Changing an antibody against an ACT-like domain, swap by swap

The target is an ACT-like domain-containing protein from Gammaproteobacteria: MDDERLYRFEFPERPGALLAFLTAIGNNWNISLFHYRNHGSDYGRLLAGVQIPDVELESFRQHVDDLGYPHTDESDNPVYKMFLA

The starting binder is an antibody Fv: VH: QVQLVESGGGVVQPGRSLRLSCAASGFTNGIYLMHWVRQAPGKGLEWVAVILIEPEEKSYIESVKGRFTISRDNSKNTLYLQMNSLRVEDTAVYYCALQQIGGPHRSLNWGQGTLVTVSS VL: DVVMTQSPLSLAVTLGQPASISCRSTQSLLHSNGNSTLNWFQQRPGQSPRRLIYKTSIRDSGVPDRFSGSESGTDFTLKISRVEAEDVGLYYCMQNLQAQPTFGQGTKVEIK

The predicted pose of the binder on its target:
Amino acid sequence: MDDERLYRFEFPERPGALLAFLTAIGNNWNISLFHYRNHGSDYGRLLAGVQIPDVELESFRQHVDDLGYPHTDESDNPVYKMFLA
Amino acid sequence: QVQLVESGGGVVQPGRSLRLSCAASGFTNGIYLMHWVRQAPGKGLEWVAVILIEPEEKSYIESVKGRFTISRDNSKNTLYLQMNSLRVEDTAVYYCALQQIGGPHRSLNWGQGTLVTVSS
Amino acid sequence: DVVMTQSPLSLAVTLGQPASISCRSTQSLLHSNGNSTLNWFQQRPGQSPRRLIYKTSIRDSGVPDRFSGSESGTDFTLKISRVEAEDVGLYYCMQNLQAQPTFGQGTKVEIK
Repeated sequence: MDDERLYRFEFPERPGALLAFLTAIGNNWNISLFHYRNHGSDYGRLLAGVQIPDVELESFRQHVDDLGYPHTDESDNPVYKMFLA
Repeated sequence: QVQLVESGGGVVQPGRSLRLSCAASGFTNGIYLMHWVRQAPGKGLEWVAVILIEPEEKSYIESVKGRFTISRDNSKNTLYLQMNSLRVEDTAVYYCALQQIGGPHRSLNWGQGTLVTVSS
Repeated sequence: DVVMTQSPLSLAVTLGQPASISCRSTQSLLHSNGNSTLNWFQQRPGQSPRRLIYKTSIRDSGVPDRFSGSESGTDFTLKISRVEAEDVGLYYCMQNLQAQPTFGQGTKVEIK
């Protein structure tokens, strides 16, 4: 996948968190990977593959920051790169 | 091609219940949101509810919270809207809509609608 | 909550002439310097809604190029460069920045 980047998000287990993510990110960028795990009663984790052209990267980062949920760019993490192959 | 067919509308008295169904077909793999949107006679469109299938997440407009439940039967590709404690102001044509999220085309498809009339 | 206000609510246009419909939001529809997530829908008489434009200016599949969308701040515009008889109906803007989309009141387009 060209321009694919991996991000890991942590969501509180509150209604609407994943819907907010899909509205803010999925309406603007192609989501190539969407893997969600519940980590107990208080939060969940999403590993998202997102196709983000270089020219749009700053806009993407701003959308992610505006969401306000903890997140980490995992695009260069070798553990996760096997998920992209 | 995507096809959505609503059913279950009818005439009921205030305080009664109805369950609407929306049969969906013809869509491919992807991330989808399914919606109910209503249109009161002679009025504009009003979004009612949305469901994300997996993991399941739901959201409703305030006026229907606690009365309406959106759900889906994955084995039948059918969306439901359980409407309890119906009020006259719930009278509308109810549309289901299938929204593809995160895909290259971000498609949005609507059914033909089913009429719900709540009257004494 | 995001309120979408359309104007005009009714518009009579001569065939072949341009038409313009405005929609204003009470909040920015995209906070982060990117494109706004504003949609335009058409509902022909007796039919279900059809999306024309998403992300403010991108035409949906099968939508003629006489339809275009633009923005200036919190103001959004749908333009029809040359109105045809098939363009009669209701037009709605819709924001979907949050999980709870909201619609404008609708604009009725008629041929005079």

The site centers on a helical stretch of the target from A17 to N28, bordered by G16, W29 and a strand carrying N30, I31, F34 and Y36. Every structure and binding outcome here is predicted by computer, and none has been measured. Numbering runs sequentially along each chain. Binder residues are marked heavy or light, and unmarked residues are the target's. Each candidate is built on, and compared with, the best design so far, called the template.

We begin with heavy L33I + heavy S59T. Heavy L33 rests against L19, which heavy S59 only grazes. The predicted effect on binding is about neutral, so the template stays. The isoleucine still meets L19 and the threonine brushes G16, so these conservative swaps appear to change little.

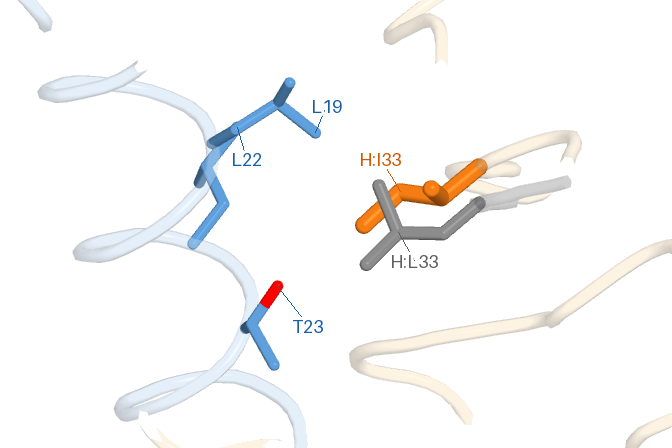
Heavy L33I near L19, L22 and T23, with the old side chain gray, the new one orange and target residues blue. Here and below, any dashes link polar atoms that lie close in one sampled model; some don't hold up in repeat predictions, and the text doesn't count them.

Next is heavy P55V + light N96L. The proline lies against L18 and Y36, and light N96 hydrogen-bonds to N27 through its backbone. With these swaps the template is outperformed in predicted binding, and both carry forward. Valine keeps the hydrophobic contacts, and leucine keeps the backbone bond. Light H31 gains a bond to N28 and light N33 reaches W29 and S59, so the benefit may be indirect.

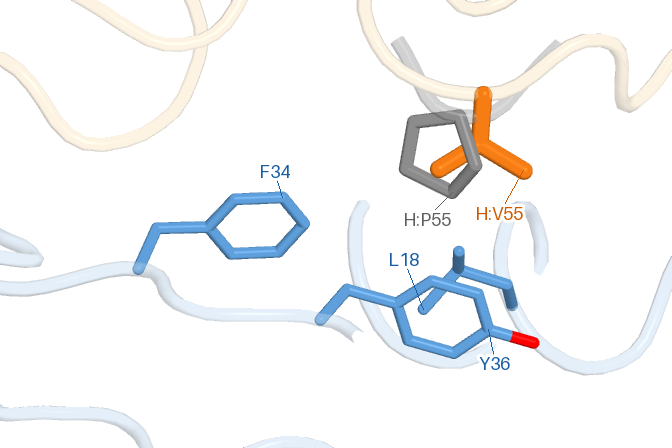
Heavy P55V beside L18, F34 and Y36.

In heavy E57D + light A99P, the glutamate hydrogen-bonds to the backbone of G16, A17 and L18, while the alanine hardly reaches T23. The predicted affinity exceeds the template's, and both swaps are kept. Aspartate adds a bond to the L19 backbone, and proline settles against T23. Exposed backbone NH groups at the start of a helix welcome a carboxylate, and the shorter side chain may fit them better.

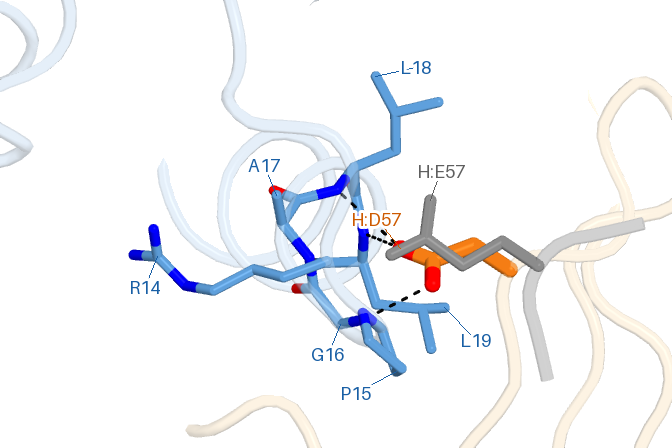
Heavy E57D beside G16, A17, L18 and L19.

Light N33K + light L97Q replaces an asparagine resting on W29 and a leucine skimming T23. The computed effect is favorable, and this becomes the template. Lysine only grazes S59 and glutamine only grazes T23. Light T37 gains contact with N27, but light S32 loses its bonds to S59 and H63, so the contacts do not explain the gain.

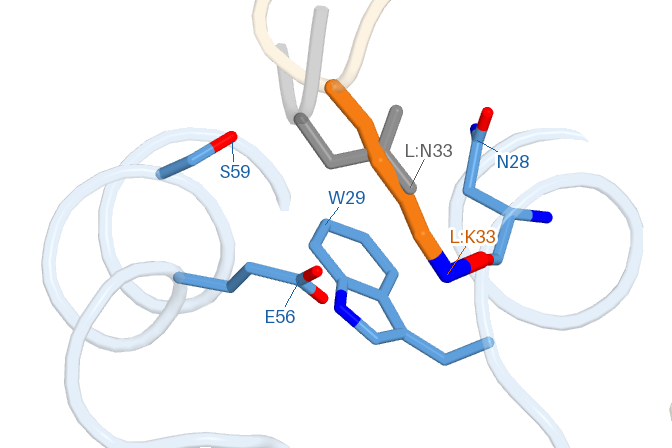
Light N33K near N28, W29, E56 and S59.

Now consider heavy G102S + heavy R106N. The glycine makes backbone-to-backbone hydrogen bonds with G26 and I31, and the arginine bonds to N30 and the backbone of G26 and W29. The template is predicted to remain by far the better binder. Serine loses the glycine's bonds, and asparagine keeps only the one to G26. A side chain at heavy 102 may prevent the close approach that backbone pairing needs.

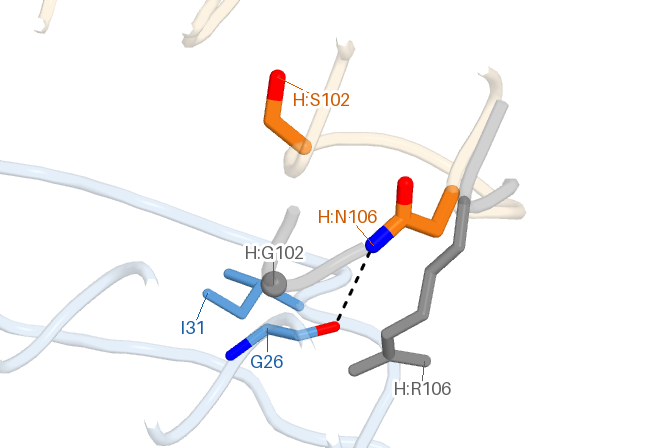
Heavy G102S + heavy R106N near G26 and I31, with the old binder laid onto the new pose.

Heavy D57G + heavy R106Y changes the aspartate bonded to the backbone from G16 to L19, and that same arginine. The predicted affinity trails the template's by a wide margin. Glycine merely brushes P15 and L19, while tyrosine lies on N27 and bonds to the N30 backbone. Leaving the start of the helix without its carboxylate is a plausible cause.

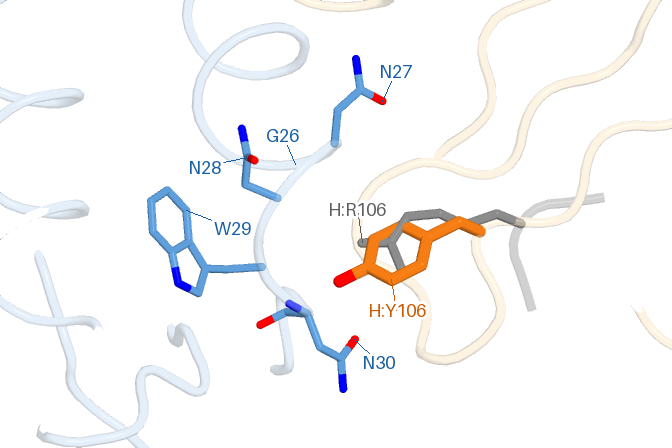
Heavy R106Y among G26, N27, W29 and N30.

In heavy I101L + light H31S, the isoleucine sits against L22, G26 and N27, and the histidine touches and hydrogen-bonds to H63. The modelled effect is detrimental. Leucine retains only L22, and serine bonds to N28 instead of H63. Leucine's different branching and serine's small size could each leave the surface less well covered.

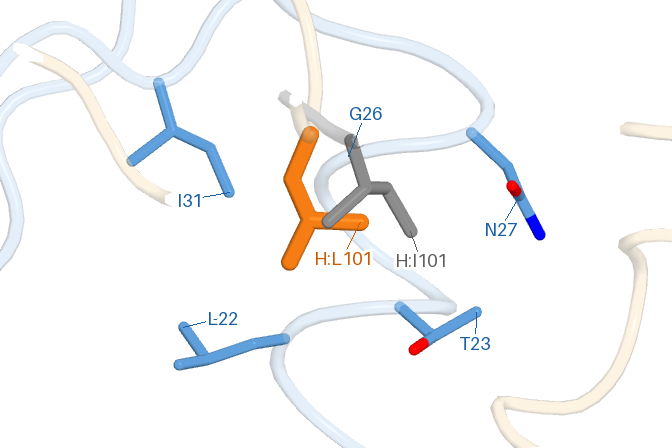
Heavy I101L beside L22, G26 and N27.

Heavy G102S + light L96P alters the glycine paired with G26 and I31, plus a leucine just reaching T23 and N27. The template remains the better predicted binder. Proline meets N27, but the glycine's bonds vanish and heavy I101 leaves G26 and N27, suggesting that the heavy CDR3 loop has shifted.

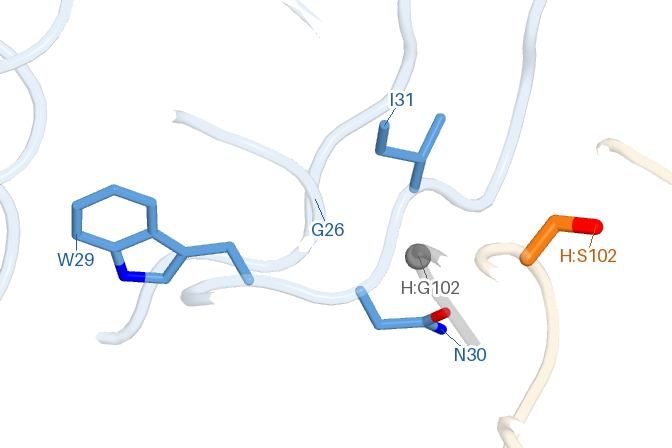
Heavy G102S near G26, N30 and I31.

Heavy G102H + light Q97H places histidines at that paired glycine and at the glutamine grazing T23. The computed affinity falls far below the template's. Heavy H102 only skims N30 and I31, and light H97 finds no lasting partner. The backbone pairing is lost again, consistent with too little room for a side chain.

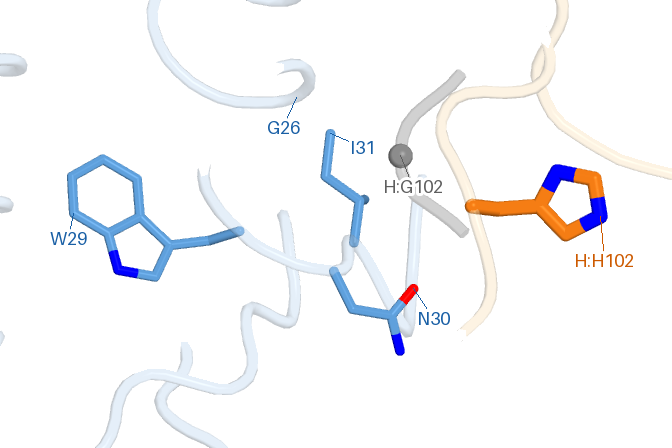
Heavy G102H near G26, N30 and I31.

Heavy L33Y + light P99F starts from marginal contacts, the leucine's with L19 and L22 and the proline's with A20 and T23. The predicted effect is unfavorable. Tyrosine hydrogen-bonds to L19 and T23, and phenylalanine covers L19 and A20. However, heavy I31 loses L22 and heavy I101 loses G26 and N27. The rings may gain their contacts by displacing more useful ones.

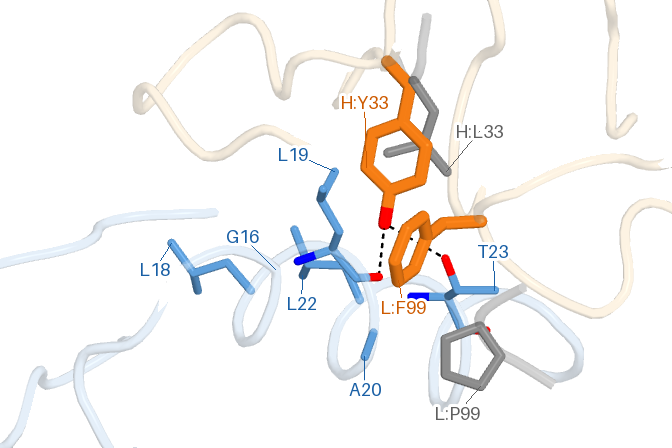
Heavy L33Y + light P99F around L19, A20, L22 and T23.

With light K33R + light L96S, the lysine being replaced grazes S59, and the leucine grazes T23 and N27. The template keeps its lead in predicted binding. Arginine adds no contact, while serine bonds to N27 through its backbone. Heavy G102 loses its pairing despite being unchanged, so light-chain swaps may disturb it from a distance.

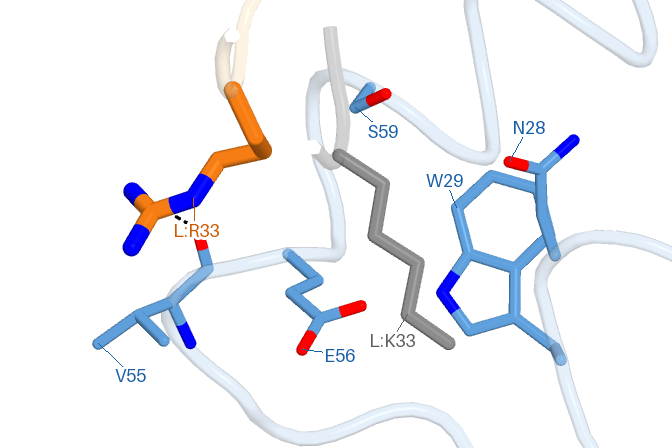
Light K33R near N28, W29, E56 and S59.

Heavy G102F + heavy R106Y changes the two residues bonded to the G26 backbone. The expected affinity is far lower than the template's. Phenylalanine spreads over the target's I31 to F34, and tyrosine rests on N27. The backbone pairing is gone and heavy I31 loses L22 and I31, losses the added hydrophobic contact apparently cannot repay.

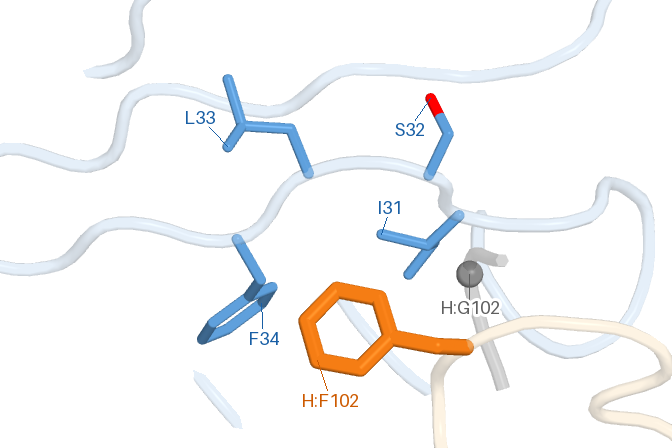
Heavy G102F beside target I31, S32, L33 and F34, with the old binder laid onto the new pose.

In heavy L33V + heavy V50Q, the leucine skims L19 and L22, and the valine sits against L19. The computed effect is detrimental. Both replacements hardly reach L19, and heavy D57 loses its bonds to A17 and L18. A polar glutamine probably suits this hydrophobic spot poorly, though the shortening at heavy 33 may contribute.

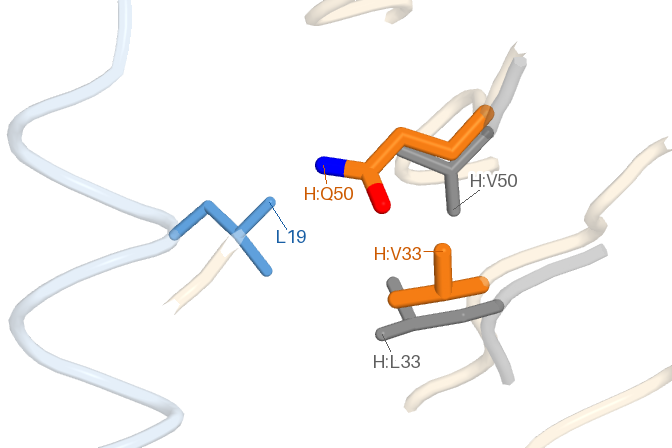
Heavy L33V + heavy V50Q near L19, with the old binder laid onto the new pose.

Heavy S59D + heavy R106Y replaces a serine grazing L19 and the arginine bonded to G26, W29 and N30. The template is predicted to be outperformed, and both swaps carry forward. Aspartate still only grazes L19. Tyrosine lies against N27 and bonds to N30, and light K55 gains a bond to the N27 backbone. The earlier losses with this tyrosine therefore probably came from the accompanying swaps at heavy 57 and 102, although heavy S59D may share the credit here.

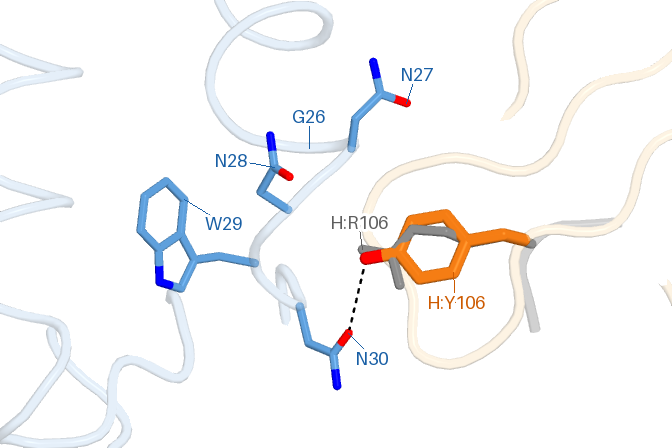
Heavy R106Y beside N27, W29 and N30.

Heavy Y106N + light T37E changes that tyrosine on N27 and N30, and a threonine brushing N27 and N28. The predicted affinity trails the template's. Asparagine bonds to N27 and glutamate touches it, but the bond to N30 goes, as does heavy I101's contact with N27. Asparagine may be too short to span both partners.

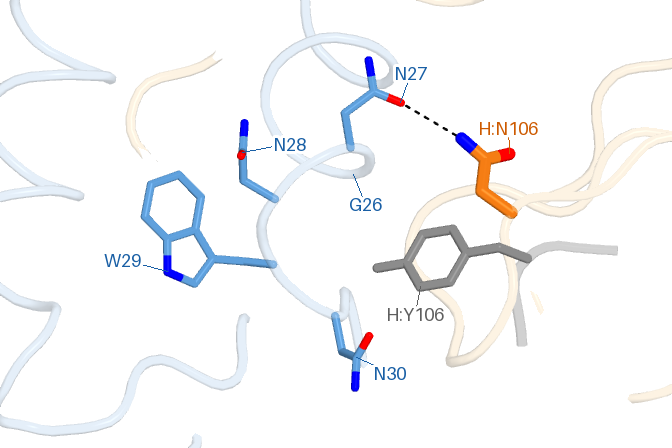
Heavy Y106N near N27 and N30.

Heavy G102S + light H31S replaces the glycine paired with G26 and I31, and a histidine now touching N28, W29 and H63. The modelled effect is strongly detrimental. The pairing disappears, and light S31 keeps only a bond to N28. Both chains seem to loosen their hold.

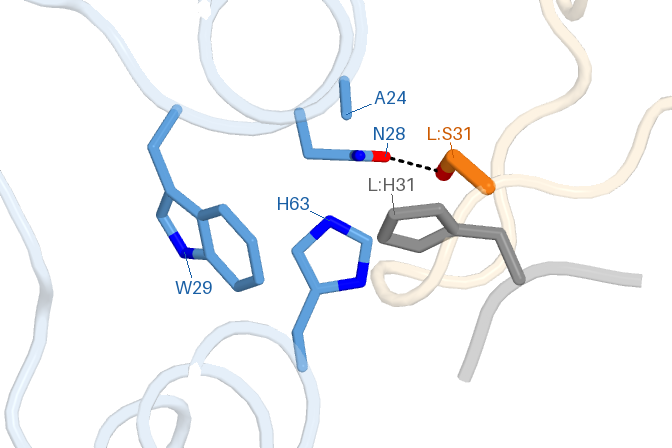
Light H31S near N28, W29 and H63.

In heavy G102S + light S32V, the same glycine changes alongside a serine hydrogen-bonded to S59. The template stays far ahead in predicted binding. Valine touches W29, S59 and H63 but has no hydroxyl to bond with. Heavy S102 rests on I31 without the backbone bonds, again a likely source of the loss.

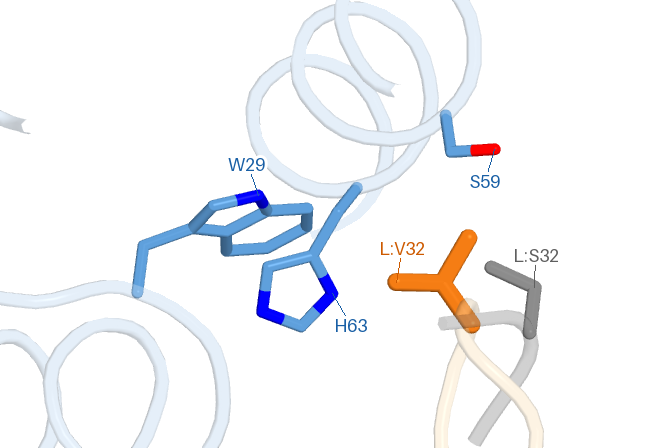
Light S32V beside W29, S59 and H63.

Heavy I31V + heavy G102S combines that glycine swap with shortening an isoleucine that meets L22, I31 and F34. The computed affinity is far below the template's. Valine keeps L22 and F34 but misses I31, and serine again lacks the pairing. Both changes probably weaken the grip on I31.

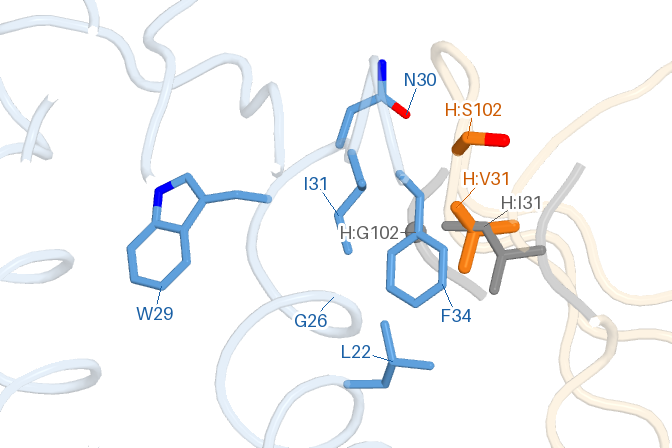
Heavy I31V + heavy G102S around L22, G26, I31 and F34.

The best design carries heavy P55V + E57D + S59D + R106Y and light N33K + N96L + L97Q + A99P. It is predicted to bind far better than the start, with moderate confidence in the modelled interface.

Its sequence is: VH: QVQLVESGGGVVQPGRSLRLSCAASGFTNGIYLMHWVRQAPGKGLEWVAVILIEVEDKDYIESVKGRFTISRDNSKNTLYLQMNSLRVEDTAVYYCALQQIGGPHYSLNWGQGTLVTVSS VL: DVVMTQSPLSLAVTLGQPASISCRSTQSLLHSKGNSTLNWFQQRPGQSPRRLIYKTSIRDSGVPDRFSGSESGTDFTLKISRVEAEDVGLYYCMQLQQPQPTFGQGTKVEIK

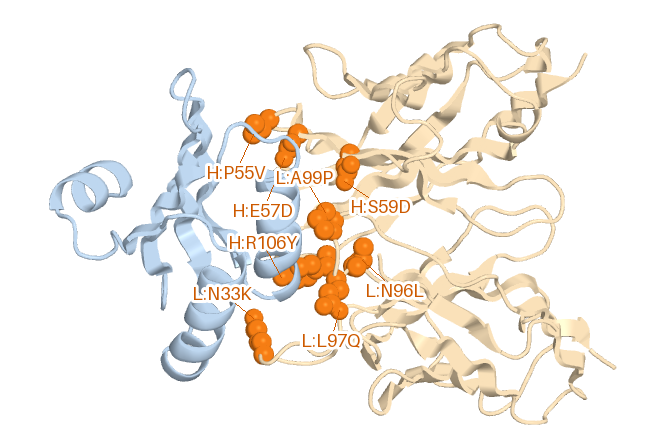
The final complex, with the target pale blue, the binder pale orange and side chains that differ from the start as orange spheres.

For this target, the predictions favor two hydrogen-bonding anchors: aspartate at heavy 57 for the backbone from G16 to L19, and glycine at heavy 102 for G26 and I31. Every candidate replacing that glycine fares worse, though each also carries another swap. Between the anchors, aliphatic side chains at heavy 31, 50, 52, 55 and 101 cover L18, L19, L22, I31, F34 and Y36.

Along the more polar edge, the predictions favor tyrosine at heavy 106 for N27 and N30, histidine at light 31 for N28, W29 and H63, and serine at light 32 for S59. In the final model, light K33 forms a salt bridge with E56 and light K55 bonds to the N27 backbone. Because the swaps came in pairs, these individual preferences are inferences. The predictions argue against trimming the side chains that carry the interface, putting glutamine at heavy 50, or crowding L19 with aromatic rings, since new contacts seem a poor trade when they unseat the heavy CDR3 loop.